User: The target is a DUF3253 domain-containing protein from Alphaproteobacteria.

Target sequence: MAMPSPNPAQFLSSLLSAVHELTGRRPPPTWTHVDKVQTRLGTANRDAIDAAIRVAVAKGWLRADGDPPSSITLTVGGIKLISPGEAGAKPK

Starting nanobody, numbered sequentially: EVQLVESGGGLVQPGGSLTLSCAASGFISNILREAWYRQAPGKKRELVAGILADGYKSYMDSVKGRFTISRDNAKNSVYLQMNSLRAEDTAVYYCARLTLTSSVPGVIHHWGQGTLVTVSS

Here is the predicted structure of the unmutated complex.
Amino acid sequence: MAMPSPNPAQFLSSLLSAVHELTGRRPPPTWTHVDKVQTRLGTANRDAIDAAIRVAVAKGWLRADGDPPSSITLTVGGIKLISPGEAGAKPK
Amino acid sequence: EVQLVESGGGLVQPGGSLTLSCAASGFISNILREAWYRQAPGKKRELVAGILADGYKSYMDSVKGRFTISRDNAKNSVYLQMNSLRAEDTAVYYCARLTLTSSVPGVIHHWGQGTLVTVSS
């Protein structure tokens, strides 16, 4: 019997927001462990997490280390997706 | 095709409030993020507020505490509550939806036509 899969966009958004919160909203690269992400998401389905990580890596929103992934971080592209630009900050 | 339609813009005094609405005319699946952008004359379009599919909200710093994004799934609508408006908030505001495609790394941006907000004494 097949269980209904979560909406891919909703699950992917949950992954991205979890990584953002677990890294303390710090600039990339700030790494967290996939085990912590899984705990925050509250799911036993590690395969779904690994698949969503691969999608996010392919889209340039996350970087992952390990195969299967064991640690992950948001990229600059991932931060820009989640957070509207750096709040008028323009230094350099 | 699905159209996004903004409403609620207008002329308001500094310190005033407006609520922007964005309704979709049809079904859009696989929405990753909904957002409000704005563009003032002669300036680049900037992302003002976003809401991810899971409800995670974010704001540009200059609007934090003044603007609130929200979503009504039953009405397929997204709102931007704008309080304590300032002259610098004057812009055309656009709603946008980012959807996932099956293609990697593909995404599709859907844009509304815009609604003008003018903050003037």

Structures and outcomes alike come from computational prediction, with nothing measured in a lab.

The binder's Ser103 makes a backbone hydrogen bond to target Lys59, and its Val104 rests against target Ala58. After Ser103Gln/Val104Phe, how well does it bind?

Expert: Less well than before, the prediction says. The binder cannot be placed reliably, so its new contacts are unknown. The larger side chains may fit this stretch of CDR3 poorly.

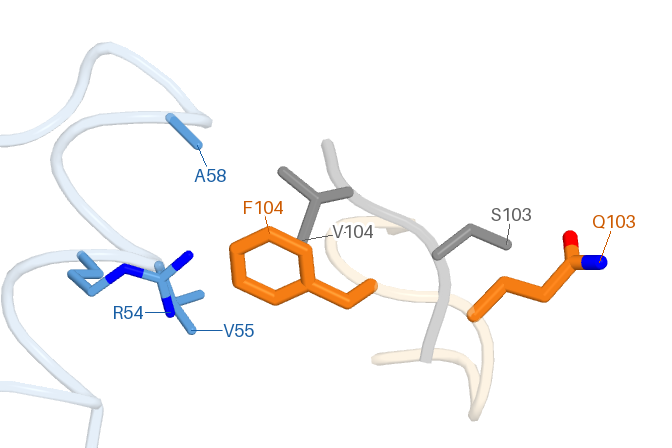
Ser103Gln/Val104Phe near target Arg54, Val55 and Ala58, with old side chains gray, new ones orange and target residues blue. The close-ups each come from a single predicted structure, whose polar contacts are dashed; some don't hold up in repeat predictions, and the text doesn't count them.

User: The binder's Leu32 touches target Leu12, Ser13, Trp61 and Leu81, and its Leu52 meets target Ser13. What happens with Leu32Lys/Leu52Glu?

Expert: Predicted binding deteriorates sharply, and no dependable arrangement emerges. Burying charges against this largely hydrophobic surface is probably costly.

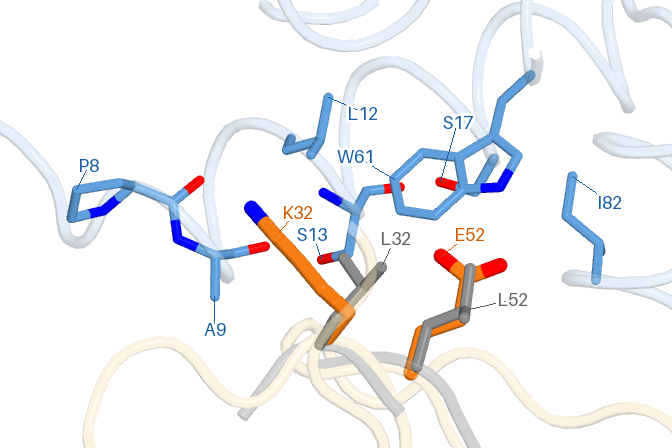
Leu32Lys/Leu52Glu overlaid on the earlier pose, near target Leu12, Ser13 and Trp61.

User: The binder's Pro105 and Gly106 make backbone hydrogen bonds to target Lys59, which the proline also leans on. Does binding rise after Pro105Gly/Gly106Ala?

Expert: No, it is predicted to fall, with the binder's position uncertain. Proline restricts the backbone and glycine permits unusual turns, so replacing both may reshape CDR3.

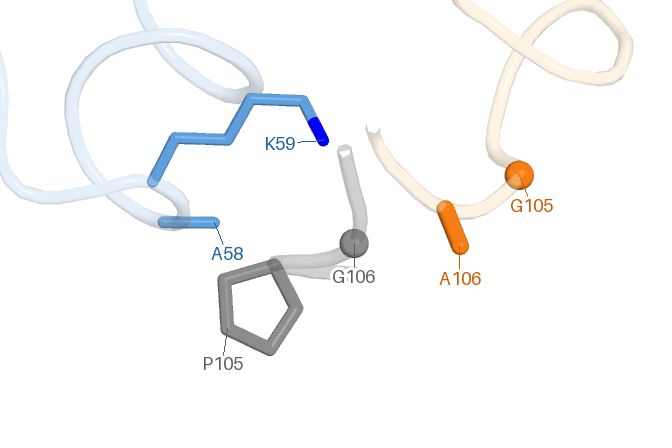
Pro105Gly/Gly106Ala overlaid on the earlier pose, near target Ala58 and Lys59.

User: Gly50 in CDR2 has no stable contact, while binder Val104 touches target Ala58. What does Gly50Pro/Val104Leu do to affinity?

Expert: It raises predicted affinity, making this design the incumbent that later changes build on. Pro50 nestles against target Ile82 and Pro84, whereas binder Leu104 finds no lasting partner. Contacts elsewhere shift around target Trp61 and Ile82. Proline plausibly fills a gap, though this pair cannot separate the two contributions.

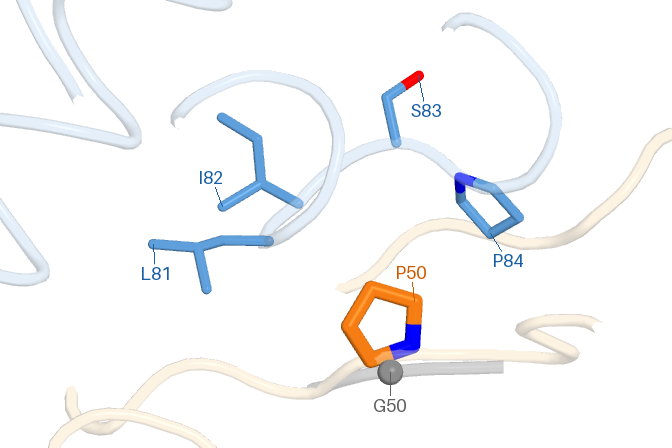
Gly50Pro beside target Ile82 and Pro84.

User: I only want changes that improve binding. Binder Tyr59 grazes target Pro84. Does Tyr59Trp qualify?

Expert: It doesn't; predicted binding is flat, and the incumbent stays. Tryptophan also just brushes target Pro84, so a larger ring seems to add little at this edge.

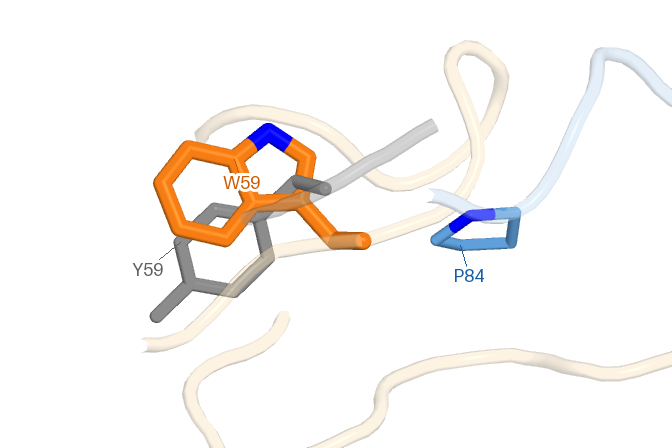
Tyr59Trp beside target Pro84.

User: Val107 in CDR3 lies against target Lys59 and Trp61. How well does the design bind after Val107Glu?

Expert: Better than before, by prediction, and it becomes the incumbent. Glu107 forms a salt bridge with target Lys59, and binder Tyr56 gains a hydrogen bond to target Glu21. Complementing the lysine's positive charge is the likely benefit.

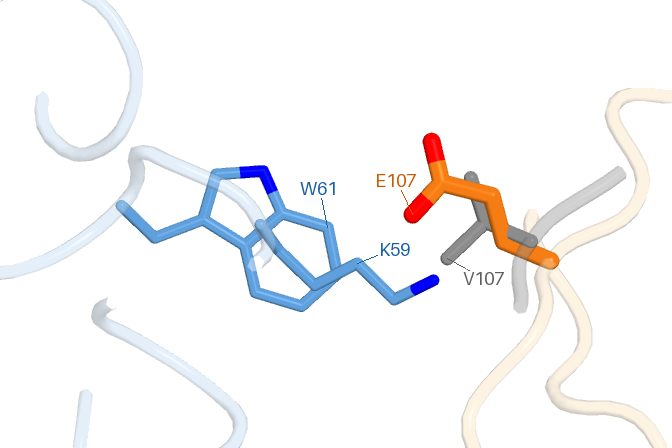
Val107Glu beside target Lys59 and Trp61.

User: The binder's Pro50 now touches target Ile82 and Pro84, and its Glu107 pairs with target Lys59. What happens with Pro50Gly/Glu107Val?

Expert: Computed binding deteriorates greatly, leaving no trustworthy placement. Giving up the proline's packing and the salt bridge together probably explains it, and the binder's remaining Leu104 does not compensate.

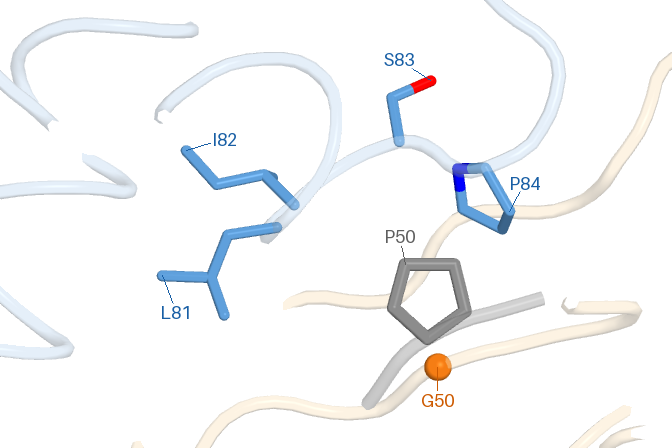
Pro50Gly beside target Ile82 and Pro84.

User: Binder Gly106 only skims target Lys59. Does binding rise after Gly106Ser?

Expert: No, it is expected to fall steeply. Serine holds no consistent contact, although binder Glu107 gains packing against target Lys59. The contacts don't explain so large a loss; the loop may need a backbone shape that favors glycine.

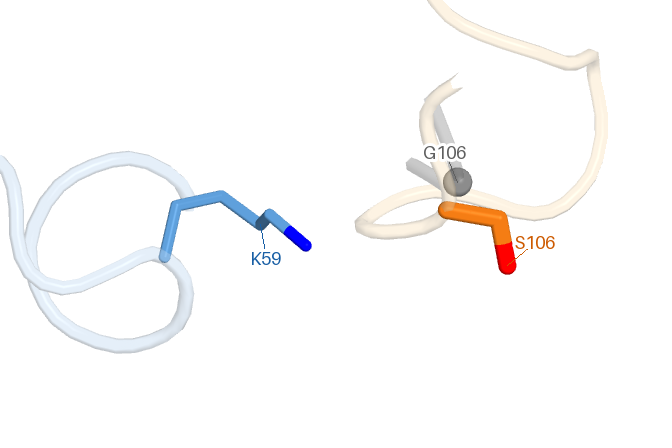
Gly106Ser beside target Lys59.

User: Tyr56 in CDR2 lies along target Ser17, His20 and Glu21, hydrogen bonding to the last two and target Arg25. What does Tyr56Val do to affinity?

Expert: It lowers predicted affinity. Valine scarcely reaches target Ser17, and binder Pro50 and Leu52 lose contact with target Ile82 and Ser13, respectively. This polar patch apparently suits tyrosine's reach and hydroxyl group.

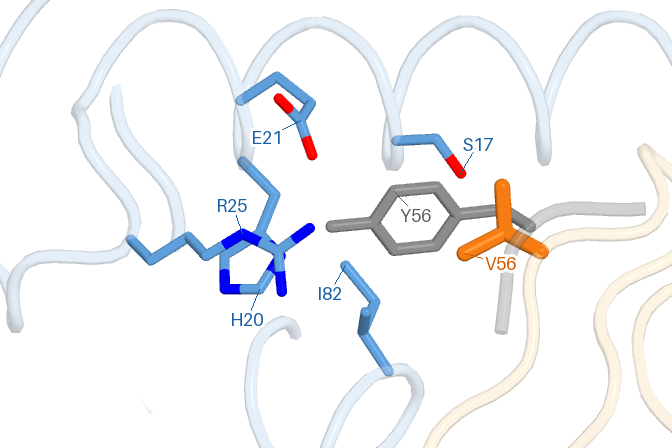
Tyr56Val near target Ser17, His20, Glu21 and Arg25.

User: The binder's Pro50 sits against target Ile82 and Pro84, and its Gly106 brushes target Lys59. Does Pro50Gly/Gly106Ser qualify as an improvement?

Expert: It doesn't; modelled binding goes far down. The glycine only grazes target Pro84, and the serine target Lys59. Gly106Ser is already very damaging alone, so the cost of removing proline is unclear.

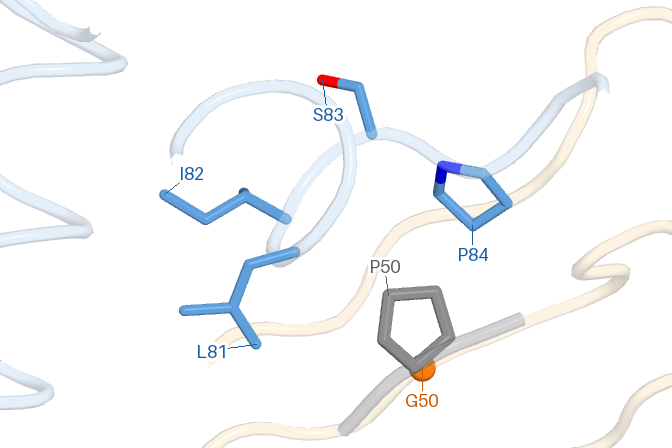
Pro50Gly near target Leu81 through Pro84.

User: Asp54 in CDR2 touches target Ser13 and Ser14, with a backbone hydrogen bond to the former and a hydrogen bond to target Ser17. How well does the Asp54Trp design bind?

Expert: Less well than the incumbent, as modelled. Tryptophan meets target Pro6 and Ser14 but drops both bonds. Despite some new contacts elsewhere, binder Tyr56 loses its bond to target Glu21. A bulky ring seems ill suited to these small polar residues.

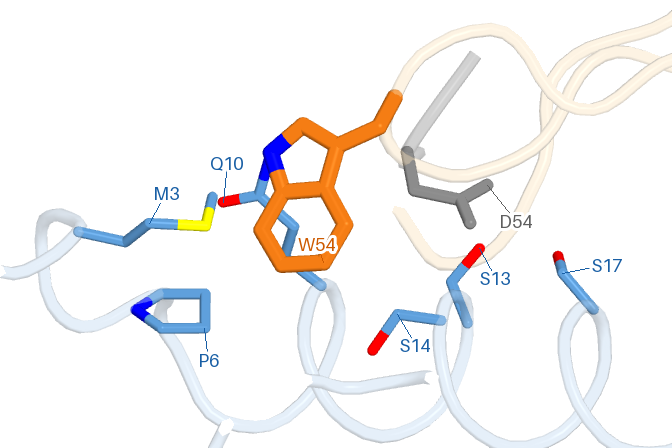
Asp54Trp near target Pro6, Ser13, Ser14 and Ser17.

User: What happens when that same aspartate, facing the target's serines, undergoes Asp54Gln?

Expert: Predicted binding deteriorates severely. Glutamine keeps the local contacts, but binder Tyr56 loses its packing against target His20 and Glu21 and its bond to the latter. The longer, neutral side chain may unsettle the nearby tyrosine.

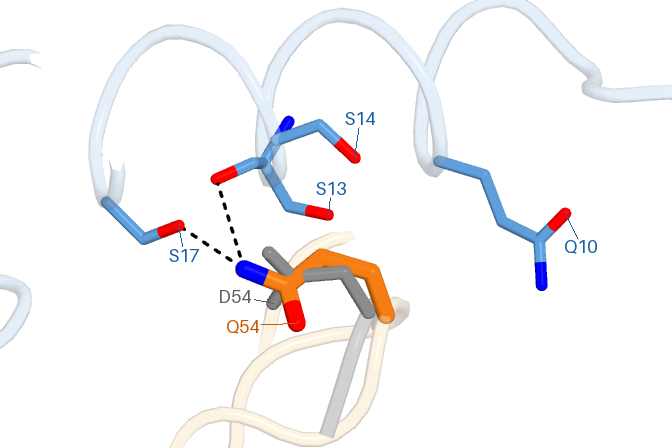
Asp54Gln beside target Ser13, Ser14 and Ser17.

User: With binder Pro50 against target Ile82 and Pro84, and binder Asp54 on those serines, does binding rise after Pro50Ile/Asp54Leu?

Expert: No, it falls heavily in the prediction, and the complex is too uncertain to read. Leucine cannot make side-chain hydrogen bonds, and isoleucine may not fit proline's space; either could be responsible.

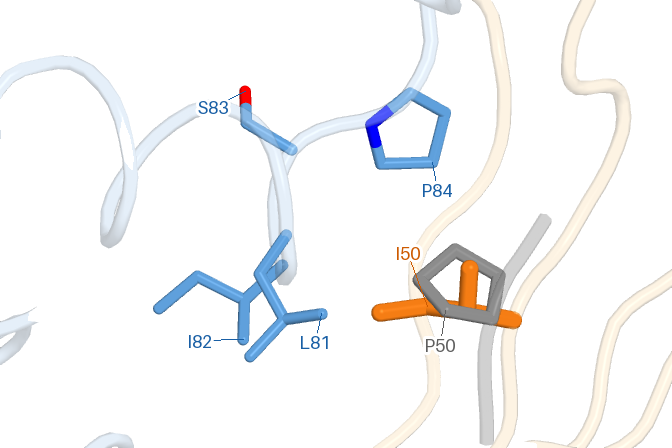
Pro50Ile beside target Ile82 and Pro84.

User: What does Asp54Ser, again opposite target Ser13, Ser14 and Ser17, do to affinity?

Expert: It lowers computed affinity. Serine preserves the local contacts, yet the bond from binder Tyr56 to target Glu21 disappears, as with tryptophan and glutamine. Aspartate's particular size and charge may help position CDR2.

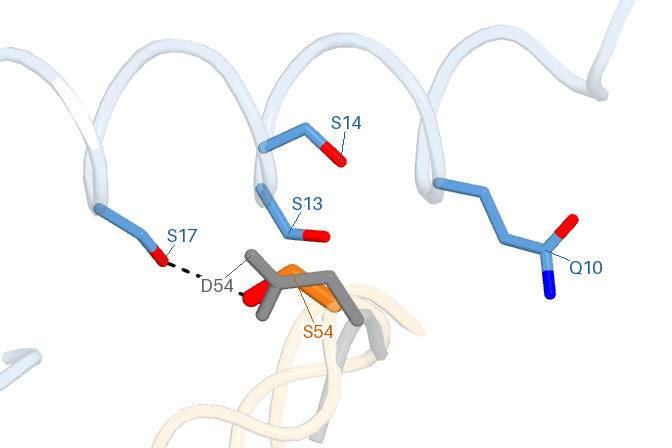
Asp54Ser beside target Ser13, Ser14 and Ser17.

User: The binder's Arg33 touches target Leu81 and hydrogen bonds to its backbone, while binder Ser58 bonds to the backbone of target Ile82. Does Arg33Ile/Ser58Gly qualify as a gain?

Expert: It doesn't; predicted binding drops a long way, and the binder sits differently. Isoleucine meets target Ala51, while glycine skims target Arg54, Val55 and Ala58. The lost bonds probably help set the binder's orientation.

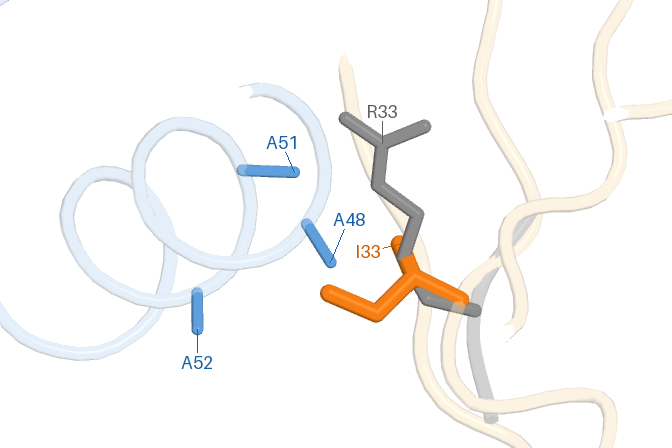
Arg33Ile near target Ala48, Ala51 and Ala52, with the old binder overlaid on the new pose.

User: Ala53 in CDR2 rests on target Gln10. How well does the design bind after Ala53Tyr?

Expert: It is expected to bind less well. Tyrosine keeps that contact, reaches target Pro6 and makes a backbone hydrogen bond to target Ser13. However, binder Leu52 loses its packing on that serine, and binder Asp54 its backbone bond. The added bulk may displace its neighbors.

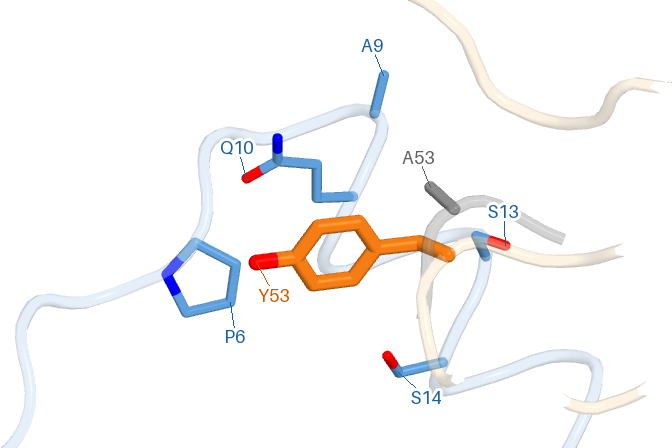
Ala53Tyr near target Pro6, Gln10 and Ser13.

User: In CDR3, Ser102 has no regular partner, and Pro105 makes a backbone hydrogen bond to target Lys59. What happens with Ser102Pro/Pro105Ala?

Expert: Predicted binding improves, giving a new incumbent. Binder Ala105 keeps the bond, and Pro102 still has no steady contact. Binder Leu104 now touches target Pro8 and makes a backbone bond to target Lys59, while binder Tyr56 packs against target Arg25. Relocating the proline may shape the loop more favorably, though neither change is tested alone.

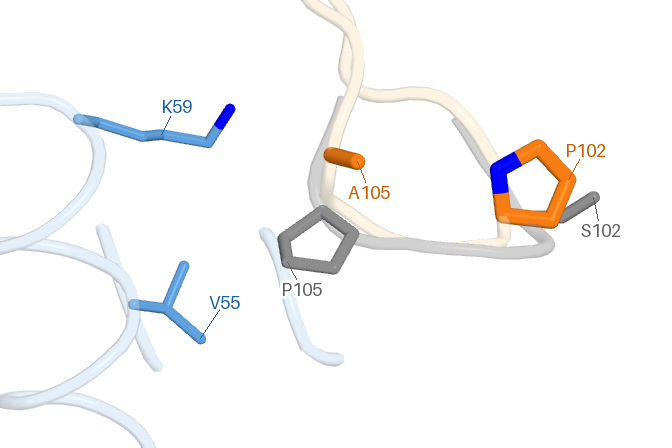
Ser102Pro/Pro105Ala near target Val55 and Lys59.

User: Binder Glu107 lies against target Lys59 and Trp61, forming a salt bridge with the lysine. Does binding rise after Glu107Pro?

Expert: No, it is predicted to fall. Proline retains only target Trp61, and a backbone bond to target Lys59 shifts from binder Ala105 to Gly106. Losing the charge pair is the likely cause.

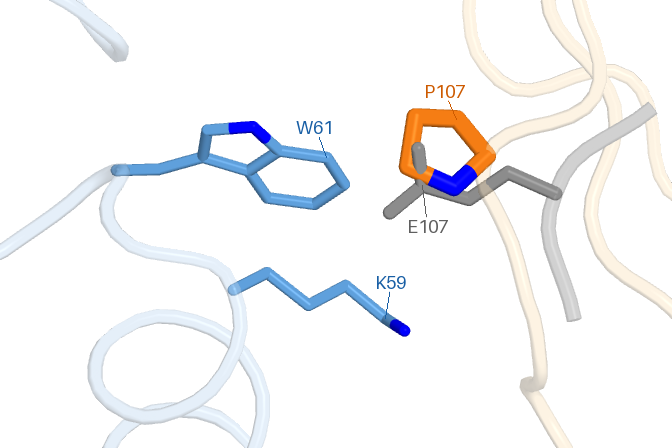
Glu107Pro beside target Lys59 and Trp61.

User: Which design is best overall?

Expert: The incumbent, Gly50Pro/Ser102Pro/Val104Leu/Pro105Ala/Val107Glu. It is predicted to bind far better than the start, with a confidently modelled interface.

Final sequence: EVQLVESGGGLVQPGGSLTLSCAASGFISNILREAWYRQAPGKKRELVAPILADGYKSYMDSVKGRFTISRDNAKNSVYLQMNSLRAEDTAVYYCARLTLTPSLAGEIHHWGQGTLVTVSS

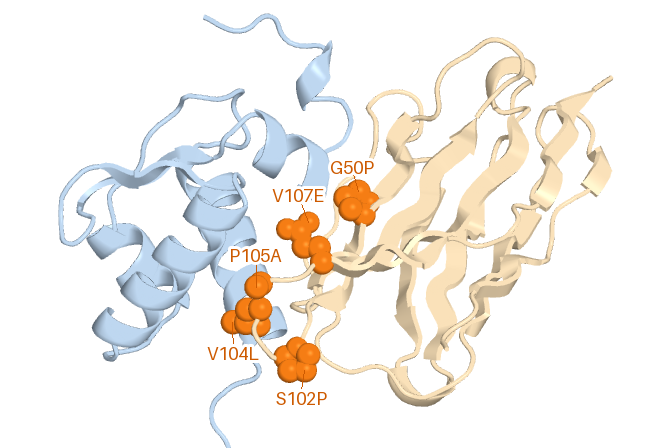
The whole final complex, with the target pale blue, the binder pale orange and changed side chains as orange spheres.

User: What does this target want from a binder?

Expert: The predictions favor hydrophobic packing framed by polar contacts. Binder Leu32 covers target Leu12 and Trp61, and a compact proline at binder position 50 meets target Ile82 and Pro84. CDR2 does best with a small Ala53, Asp54 facing the target's serines, and Tyr56 reaching target His20, Glu21 and Arg25. Binder Arg33 and Ser58 supply hydrogen bonds to the target's backbone. In CDR3, the predictions favor an acidic residue at 107 opposite target Lys59, glycine at 106, and Pro102 with Ala105.

They disfavor charging both binder Leu32 and Leu52, adding bulk at 53, replacing Asp54, shortening Tyr56, or removing the Arg33 and Ser58 bonds together. Even a residue with little contact, such as binder Gly106, can be costly to change.